Substitutions in a minibinder against a Pseudomonas GNAT family N-acetyltransferase

Target sequence: MLEGPSRPRGESNMPISNPRVLLVPLATPEEQAHCRSLRVQDDQLDFVATNAESLQEAAESPWCQPLAIRAADSGEMVGFLMHALDPDENSRWIYRLMIDQQYQGRGYGRAALRATVALLRDLPGGPGVALGVVPENTGARQLYAAEGFVETGEIIGRELVMRLSPA

Starting binder sequence: SVERDIERLMERVEAADEPWPKDEAMAEAYAILERHGVPEEEAREKRRKFRREVRVYRQYYYLYKER

Modelled complex:
């Protein structure tokens, strides 16, 4: 029996990728070294700091929480996230969210953002969730807007501030 | 004025050969605000803005500096 009657021929009906991710602390020097080796595509270099620079910031600042983004099914490290508490308002800021170039285009970026929002919304005290994005990074702005972030009109340096709308 | 002193602090942060530790930059911002007697509500907003500006500067610093 063929796979499903009336199924179109070829790959035209391949499922849209919808991967699941886990956000996990970087516990060992080997994990931190792996994290530092992750790369964005070259056309994204103007929009993001390196993971090494973010890990250094986390070492300087106890309110920064660096996390590996791991594919739930394979356990592979596909990206990196860092969020931080702003002590002068009840908010946590997404300081970095990147997906390694090998894993881009597979839905991991959206999955990671959703997992991050869920993590931060579940925190005690109900912190607001915020981020900054350079205006020229239209892809990131569209992704954040699709996941419920709104541009507030605030500008800090070269970045637009986006804040997660209330649930 | 407090605004001028905060601006000069940011200029010192930007002129440094290495990124300032955020805790040290924030400690100086706190001292400036205390010295000028800035009320807490206003001081909180100025600290918030300065903290984010330092972080944004450090983000661009790493993007444009040779490694």
């Amino acid at each position: 029996m063929l796979e499903g009657p009336s199924r179109p021929r070829g790959e035209s009906n391949m499922p849209i990728s919808n991967p699941r991710v886990l956000l996990v602390p970087l516990a060992t020097p080997e994990e931190q070294a792996h994290c530092r080796s992750l790369r964005v595509q070259d056309d994204q270099l103007d929009f993001v700091a390196t993971n090494a620079e973010s890990l250094q910031e986390a070492a300087e600042s106890p309110w920064c929480q660096p996390l590996a983004i791991r594919a739930a099914d394979s356990g592979e490290m596909v990206g990196f996230l860092m969020h931080a508490l702003d002590p002068d308002e009840n908010s946590r800021w997404i300081y970095r969210l990147m997906i390694d170039q090998q894993y881009q285009g597979r839905g991991y970026g959206r999955a990671a953002l959703r997992a991050t929002v869920a993590l931060l919304r579940d925190l005690p005290g109900g912190p607001g969730v915020a981020l900054g994005v350079v205006p020229e990074n239209t892809g990131a702005r569209q992704l954040y807007a699709a996941e419920g972030f709104v541009e507030t009109g605030e500008i800090i340096g070269r970045e637009l501030v986006m804040r997660l709308s209330p649930a | 004025s407090v605004e001028r002193d905060i601006e000069r602090l940011m200029e010192r942060v930007e002129a440094a050969d290495e990124p300032w530790p955020k805790d040290e930059a924030m400690a100086e911002a706190y001292a400036i605000l205390e010295r000028h007697g800035v009320p807490e509500e206003e001081a909180r907003e100025k600290r918030r803005k300065f903290r984010r500006e330092v972080r944004v500067y450090r983000q661009y610093y790493y993007l444009y500096k040779e490694r």

The site on the target, a GNAT family N-acetyltransferase from Pseudomonas, was largely acidic. It included a helix bearing E53, E57 and E60, a loop running from D86 to E89, the strand residues W93, Y95 and E159, and nonpolar loop residues such as F47 and I156. The 67-residue binder faced it mainly through helix 3.

All structures were computed, and the changes in binding came from a model's assessment of each predicted interface, not from measurement. Each variant was made from and compared with the baseline, the best design up to that point.

Variant 1. D23F changed a helix 2 aspartate that grazed target E60, and R48N changed a helix 3 arginine that formed a salt bridge with target E89 and lay near target R163. Predicted affinity after the pair stood far below that of the baseline. No reliable bound arrangement emerged. Loss of the salt bridge may have contributed, but the two effects could not be separated.

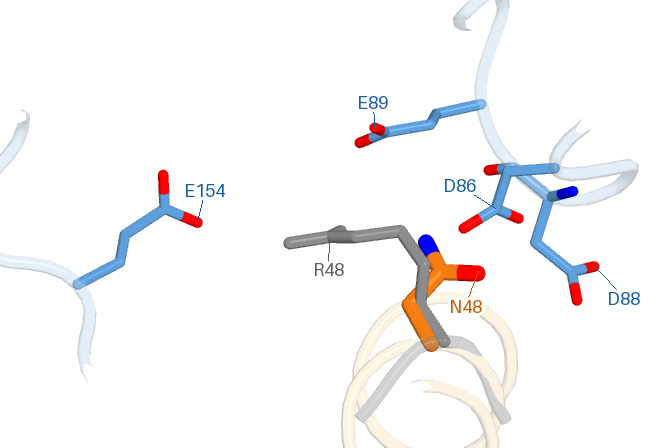
R48N laid onto the earlier design's pose, with the old side chain gray, the new one orange, and target D86, D88, E89 and E154 blue. Each close-up shows one of several predicted models, with close polar atoms joined by dashes; the text counts only contacts that most of the models share.

Variant 2. W20F altered a binder loop residue that had no consistent contact with the target. The modelled result was essentially no change in binding. Phenylalanine likewise found no steady partner, suggesting that ring size mattered little here, and W20 was retained.

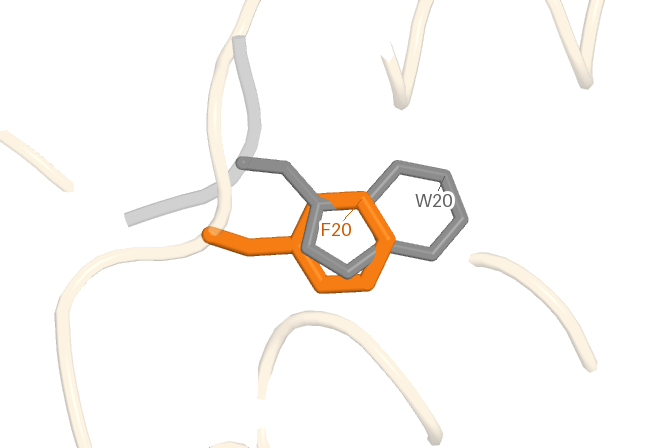
W20F, with no target residue near enough to be drawn.

Variant 3. L63M replaced a helix 3 leucine that rested against target D46. Following the substitution, the computed complex showed about the same binding. Methionine lay against target F47, and binder R55 settled against target E57, but exchanging one sizeable nonpolar side chain for another apparently offered no advantage. The baseline was kept.

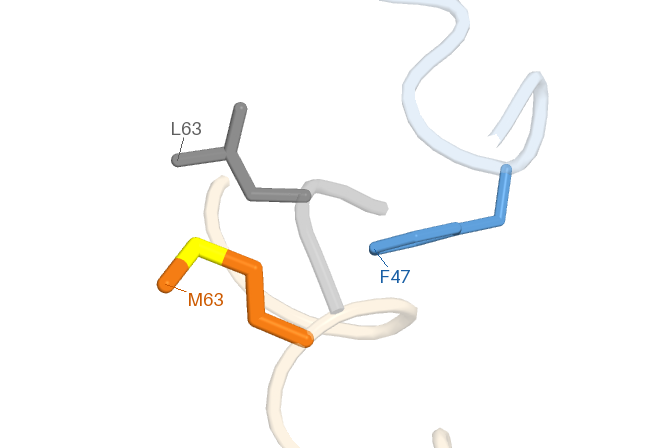
L63M beside target F47, with the old binder laid onto the new pose.

Variant 4. R52L and R55I replaced two helix 3 arginines. R52 had paired with target D86 and E89 while lying against W93 and I156; R55 had paired with target E57 and contacted Y95, including a hydrogen bond to its backbone. Predicted binding by this variant trailed that of the baseline, and the binder could not be placed with confidence. Aliphatic side chains cannot form salt bridges, a plausible cost at either position.

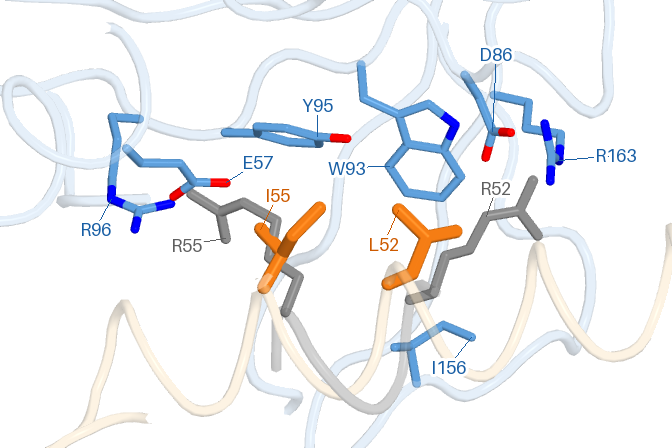
R52L and R55I among target E57, D86, W93, Y95 and I156.

Variant 5. Y62R replaced a tyrosine, late in helix 3, that leaned on target E53. Predicted affinity after Y62R stood above that of the baseline, and the substitution was carried forward. The arginine formed a salt bridge with E53 and touched target F47. A positive charge probably complemented the glutamate better than a neutral ring had.

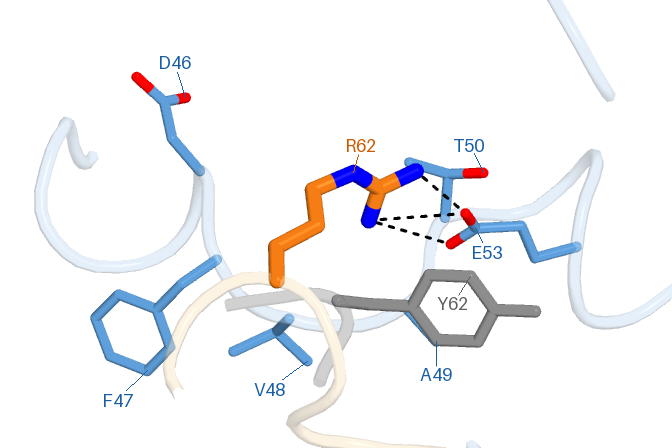
Y62R near target F47, V48 and E53, with the old binder laid onto the new pose.

Variant 6. D23E lengthened a helix 2 residue that only brushed target E60, S61 and P62, while L63A shortened a residue then resting on target F47. The computed result was an improvement in binding, and both entered the baseline. E23 lay against target S61 and hydrogen-bonded to it, and A63 kept the F47 contact. The longer reach of glutamate may have helped, although neither substitution was tested alone.

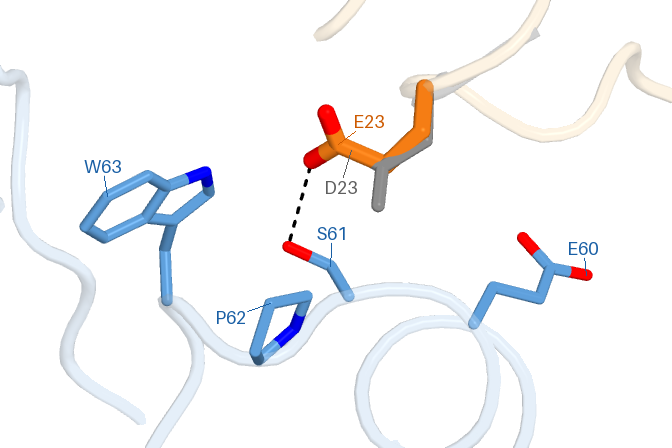
D23E with target E60, S61, P62 and W63.

Variant 7. K22V replaced a helix 2 lysine that paired with target E57 and hydrogen-bonded to Y95. Y60H replaced a helix 3 tyrosine that contacted target V48, V134, R158 and E159, with a hydrogen bond to the last. Following these substitutions, the modelled complex showed improved binding, and both were kept. H60 preserved the R158 and E159 interactions, whereas V22 only skimmed E57. Binder R51 lost its salt bridges to target D86 and D88, and binder R55 lost its hydrogen bond to the Y95 backbone. These contacts did not explain the gain.

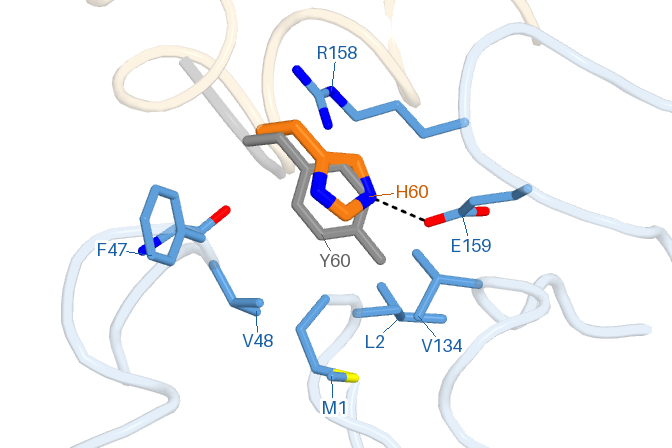
Y60H with target V48, V134, R158 and E159.

Variant 8. R52W replaced the arginine bridging target D86 and E89, and R55D reversed the charge of the one contacting target E57 and Y95. Predicted binding fell far behind that of the baseline, with no dependable placement of the binder. Removing two positive charges and adding a negative one probably suited this acidic surface poorly.

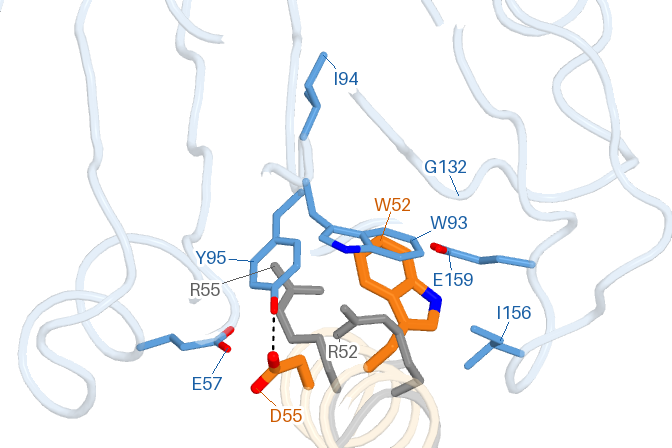
R52W and R55D with target E57, W93, Y95, I156 and E159.

Variant 9. R47M replaced a helix 3 arginine that lay against target D88 and formed a salt bridge with it. Computed affinity stood below that of the baseline. Methionine hardly reached D88, and binder R44 lost its contact there. Binder R51 regained a salt bridge to D88, which apparently did not compensate for the charge lost at position 47.

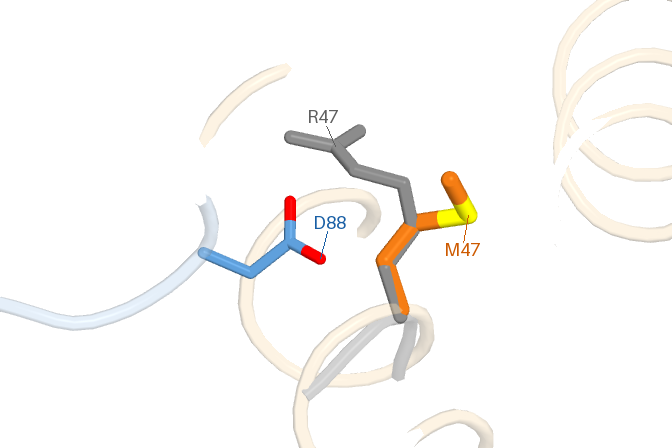
R47M beside target D88.

Variant 10. R47V replaced the same partner of target D88, and R58H replaced a helix 3 arginine paired with target E57 and E60. The predicted result was a large loss of binding. No trustworthy complex was obtained. Weaker charge pairing at both acidic patches was a likely cause, but this variant could not apportion it.

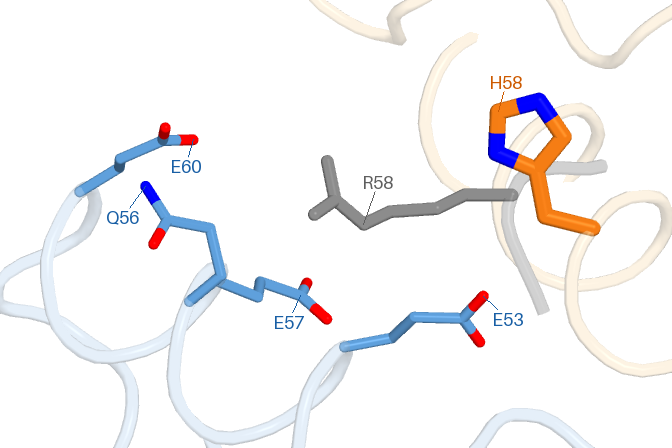
R58H with target E53, Q56, E57 and E60.

Variant 11. R58T placed a short polar residue where arginine had spanned target E57 and E60. Following R58T, the modelled complex showed impaired binding. Threonine made no lasting contact, although binder A63 gained one with target R158. Position 58 appeared to need both length and charge to engage the glutamates.

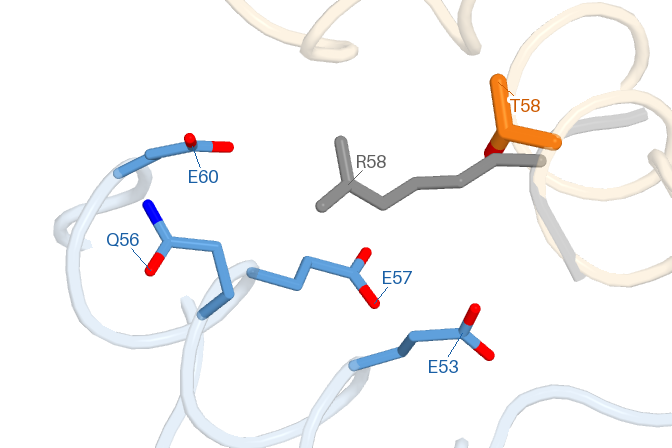
R58T with target E53, Q56, E57 and E60.

Variant 12. R58H, this time alone, replaced the arginine paired with target E57 and E60. Predicted binding trailed that of the baseline by a wide margin. Histidine, shorter and mostly neutral, held no steady contact, so this substitution could have accounted for the loss in variant 10. The contacts did not show why it fared worse than threonine.

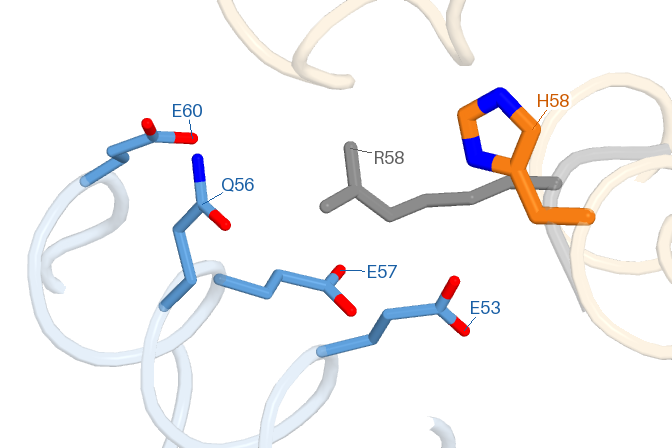
R58H near target E53, Q56, E57 and E60.

Variant 13. R51L replaced a helix 3 arginine whose only steady contact in the baseline was target P87. Expected affinity after R51L stood far below that of the baseline. Leucine lay against target D86, binder R55 traded target E57 for the backbone of target L85, and binder Q59 met target M1 and R96. Removing a positive charge beside the acidic loop may have unsettled the wider interface.

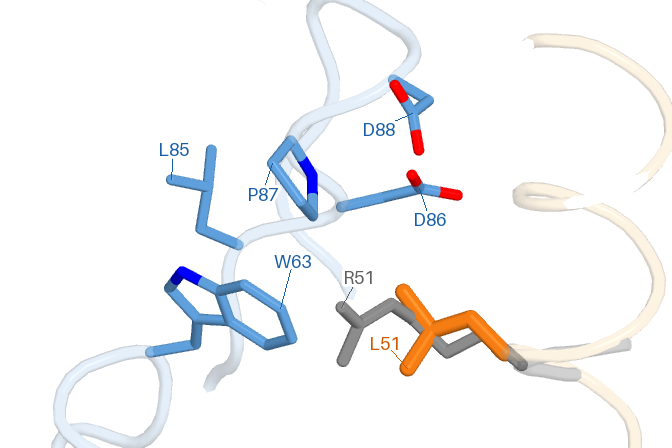
R51L with target W63, L85, D86, P87 and D88.

Variant 14. R47A truncated the arginine paired with target D88. The computed result was a large loss of binding. Alanine did not engage the target, and binder E23, R44 and R48 lost their packing against target S61, D88 and E89, respectively, although R48 gained a salt bridge to D88. Since methionine had cost less, side-chain length probably mattered here along with charge.

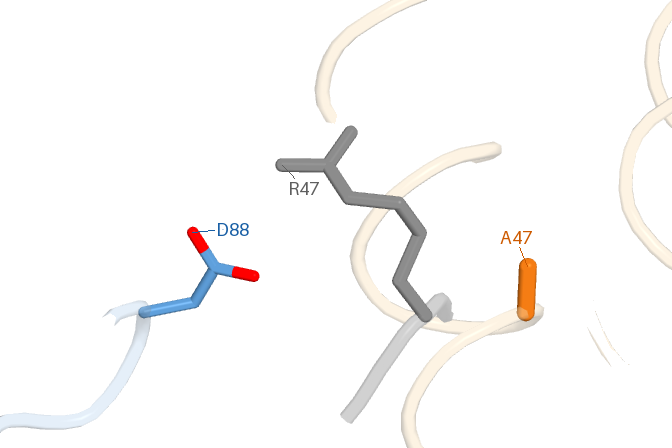
R47A beside target D88.

Variant 15. R48A removed an arginine paired with target E89 and E154, and R52W replaced the one paired with target D86 and E89. Following both, the predicted complex showed impaired binding. A48 made only glancing contact with the acidic loop. W52 hydrogen-bonded to D86 and still lay against target W93 and I156, suggesting that retained packing could not make up for the salt bridges lost across the two positions.

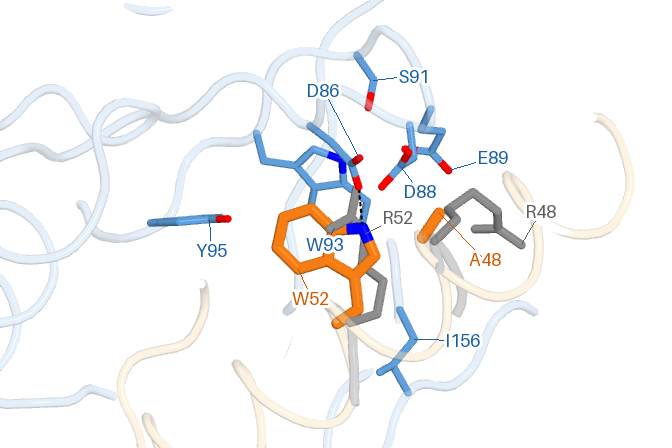
R52W and R48A with target D86, D88, E89, W93 and I156.

Variant 16. R51H replaced the arginine resting on target P87. Q59R replaced a helix 3 glutamine that touched target V48 and shared a backbone hydrogen bond with target A49. Modelled binding lagged far behind that of the baseline. H51 scarcely met the loop, and binder Y64 lost contact with target R158. R59 kept the backbone bond, added one to the target Y95 backbone and paired with target E159, but pressed against the like-charged target R96. Either that repulsion or the charge lost at position 51 could have contributed.

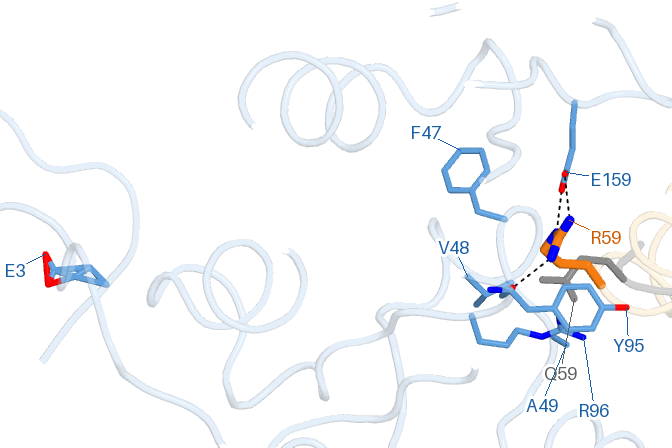
Q59R with target V48, A49, Y95, R96 and E159.

Variant 17. R62M replaced the arginine introduced in variant 5, which now paired with target E53 and hydrogen-bonded to the backbone of target V48. Predicted affinity stood below that of the baseline. Methionine found no consistent partner. Together with the tyrosine comparison, this suggested that the charged tip of arginine mattered more than bulk.

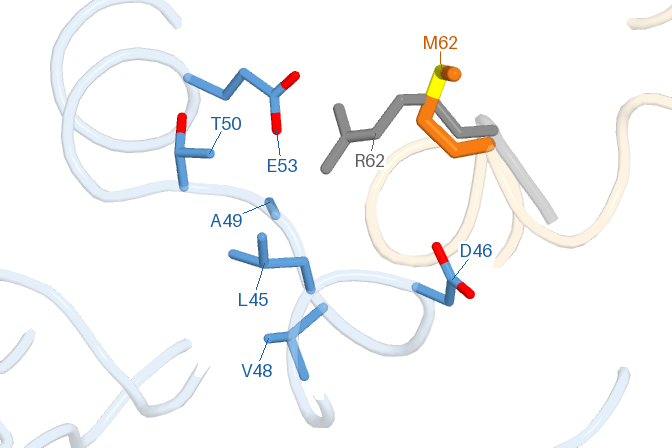
R62M with target D46, V48, A49, T50 and E53.

Variant 18. R51G removed the side chain that lay against target P87. The modelled result was a large loss of binding. Glycine made no steady contact, and binder R47 and R58 lost packing against target D88 and E57, despite some new contacts elsewhere. Glycine may have destabilized the helix, but leucine had also fared badly, pointing to a need for arginine near the acidic loop.

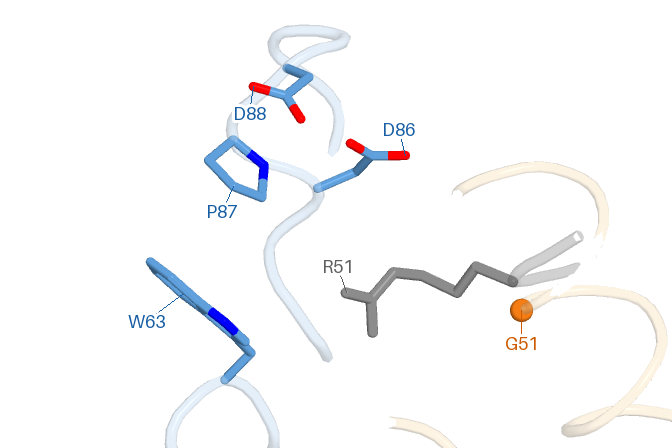
R51G with target W63, D86, P87 and D88.

Variant 19. R52E reversed the charge facing target D86 and E89, while R55K conserved the charge facing target E57 and Y95. Predicted binding fell far short of that of the baseline. K55 kept the salt bridge and the Y95 contact. E52 rested against target W93, Y95 and I156 and hydrogen-bonded to Y95, but sat close to the like-charged D86. The reversal was the likelier cause, though it was not isolated.

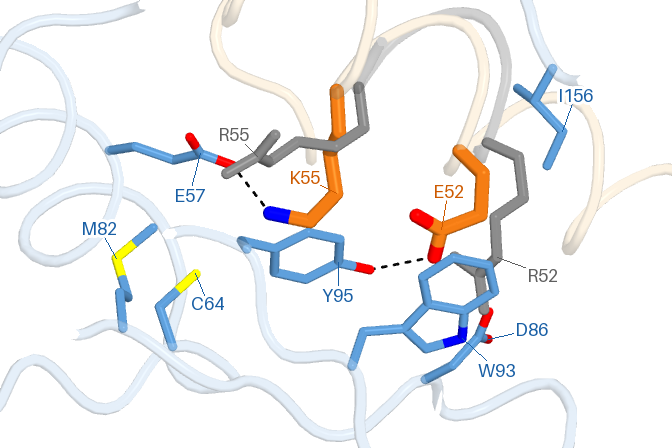
R52E and R55K with target E57, D86, W93, Y95 and I156.

The best design overall was variant 7, which carried K22V, D23E, Y60H, Y62R and L63A. Its interface was modelled with confidence, and its predicted binding far surpassed that of the starting design.

Final binder sequence: SVERDIERLMERVEAADEPWPVEEAMAEAYAILERHGVPEEEAREKRRKFRREVRVYRQHYRAYKER

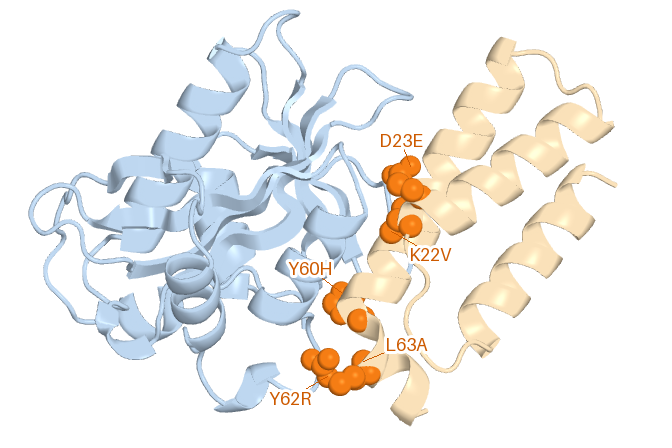
The final complex, with the target pale blue, the binder pale orange and the side chains that differ from the start as orange spheres.

For this target, the predictions favored a helix presenting long, positively charged side chains to two acidic patches. Binder R47, R48, R51 and R52 faced the target loop from D86 to E89, and binder R55, R58 and R62 faced target E53, E57 and E60. Single substitutions supported arginine at positions 47, 51, 58 and 62, with R51 mattering more than its modest contact implied. The evidence for positions 48, 52 and 55 came only from paired changes.

Around this core, the predictions favored binder E23 with A63, and V22 with H60, each as a pair. E23 and H60 offered polar groups to target S61 and E159, and a small nonpolar residue at position 63 sufficed against target F47. They disfavored shortening or neutralizing the core arginines, even with hydrophobic replacements, and both variants that put an acidic residue at binder position 52 or 55 were predicted to bind far worse.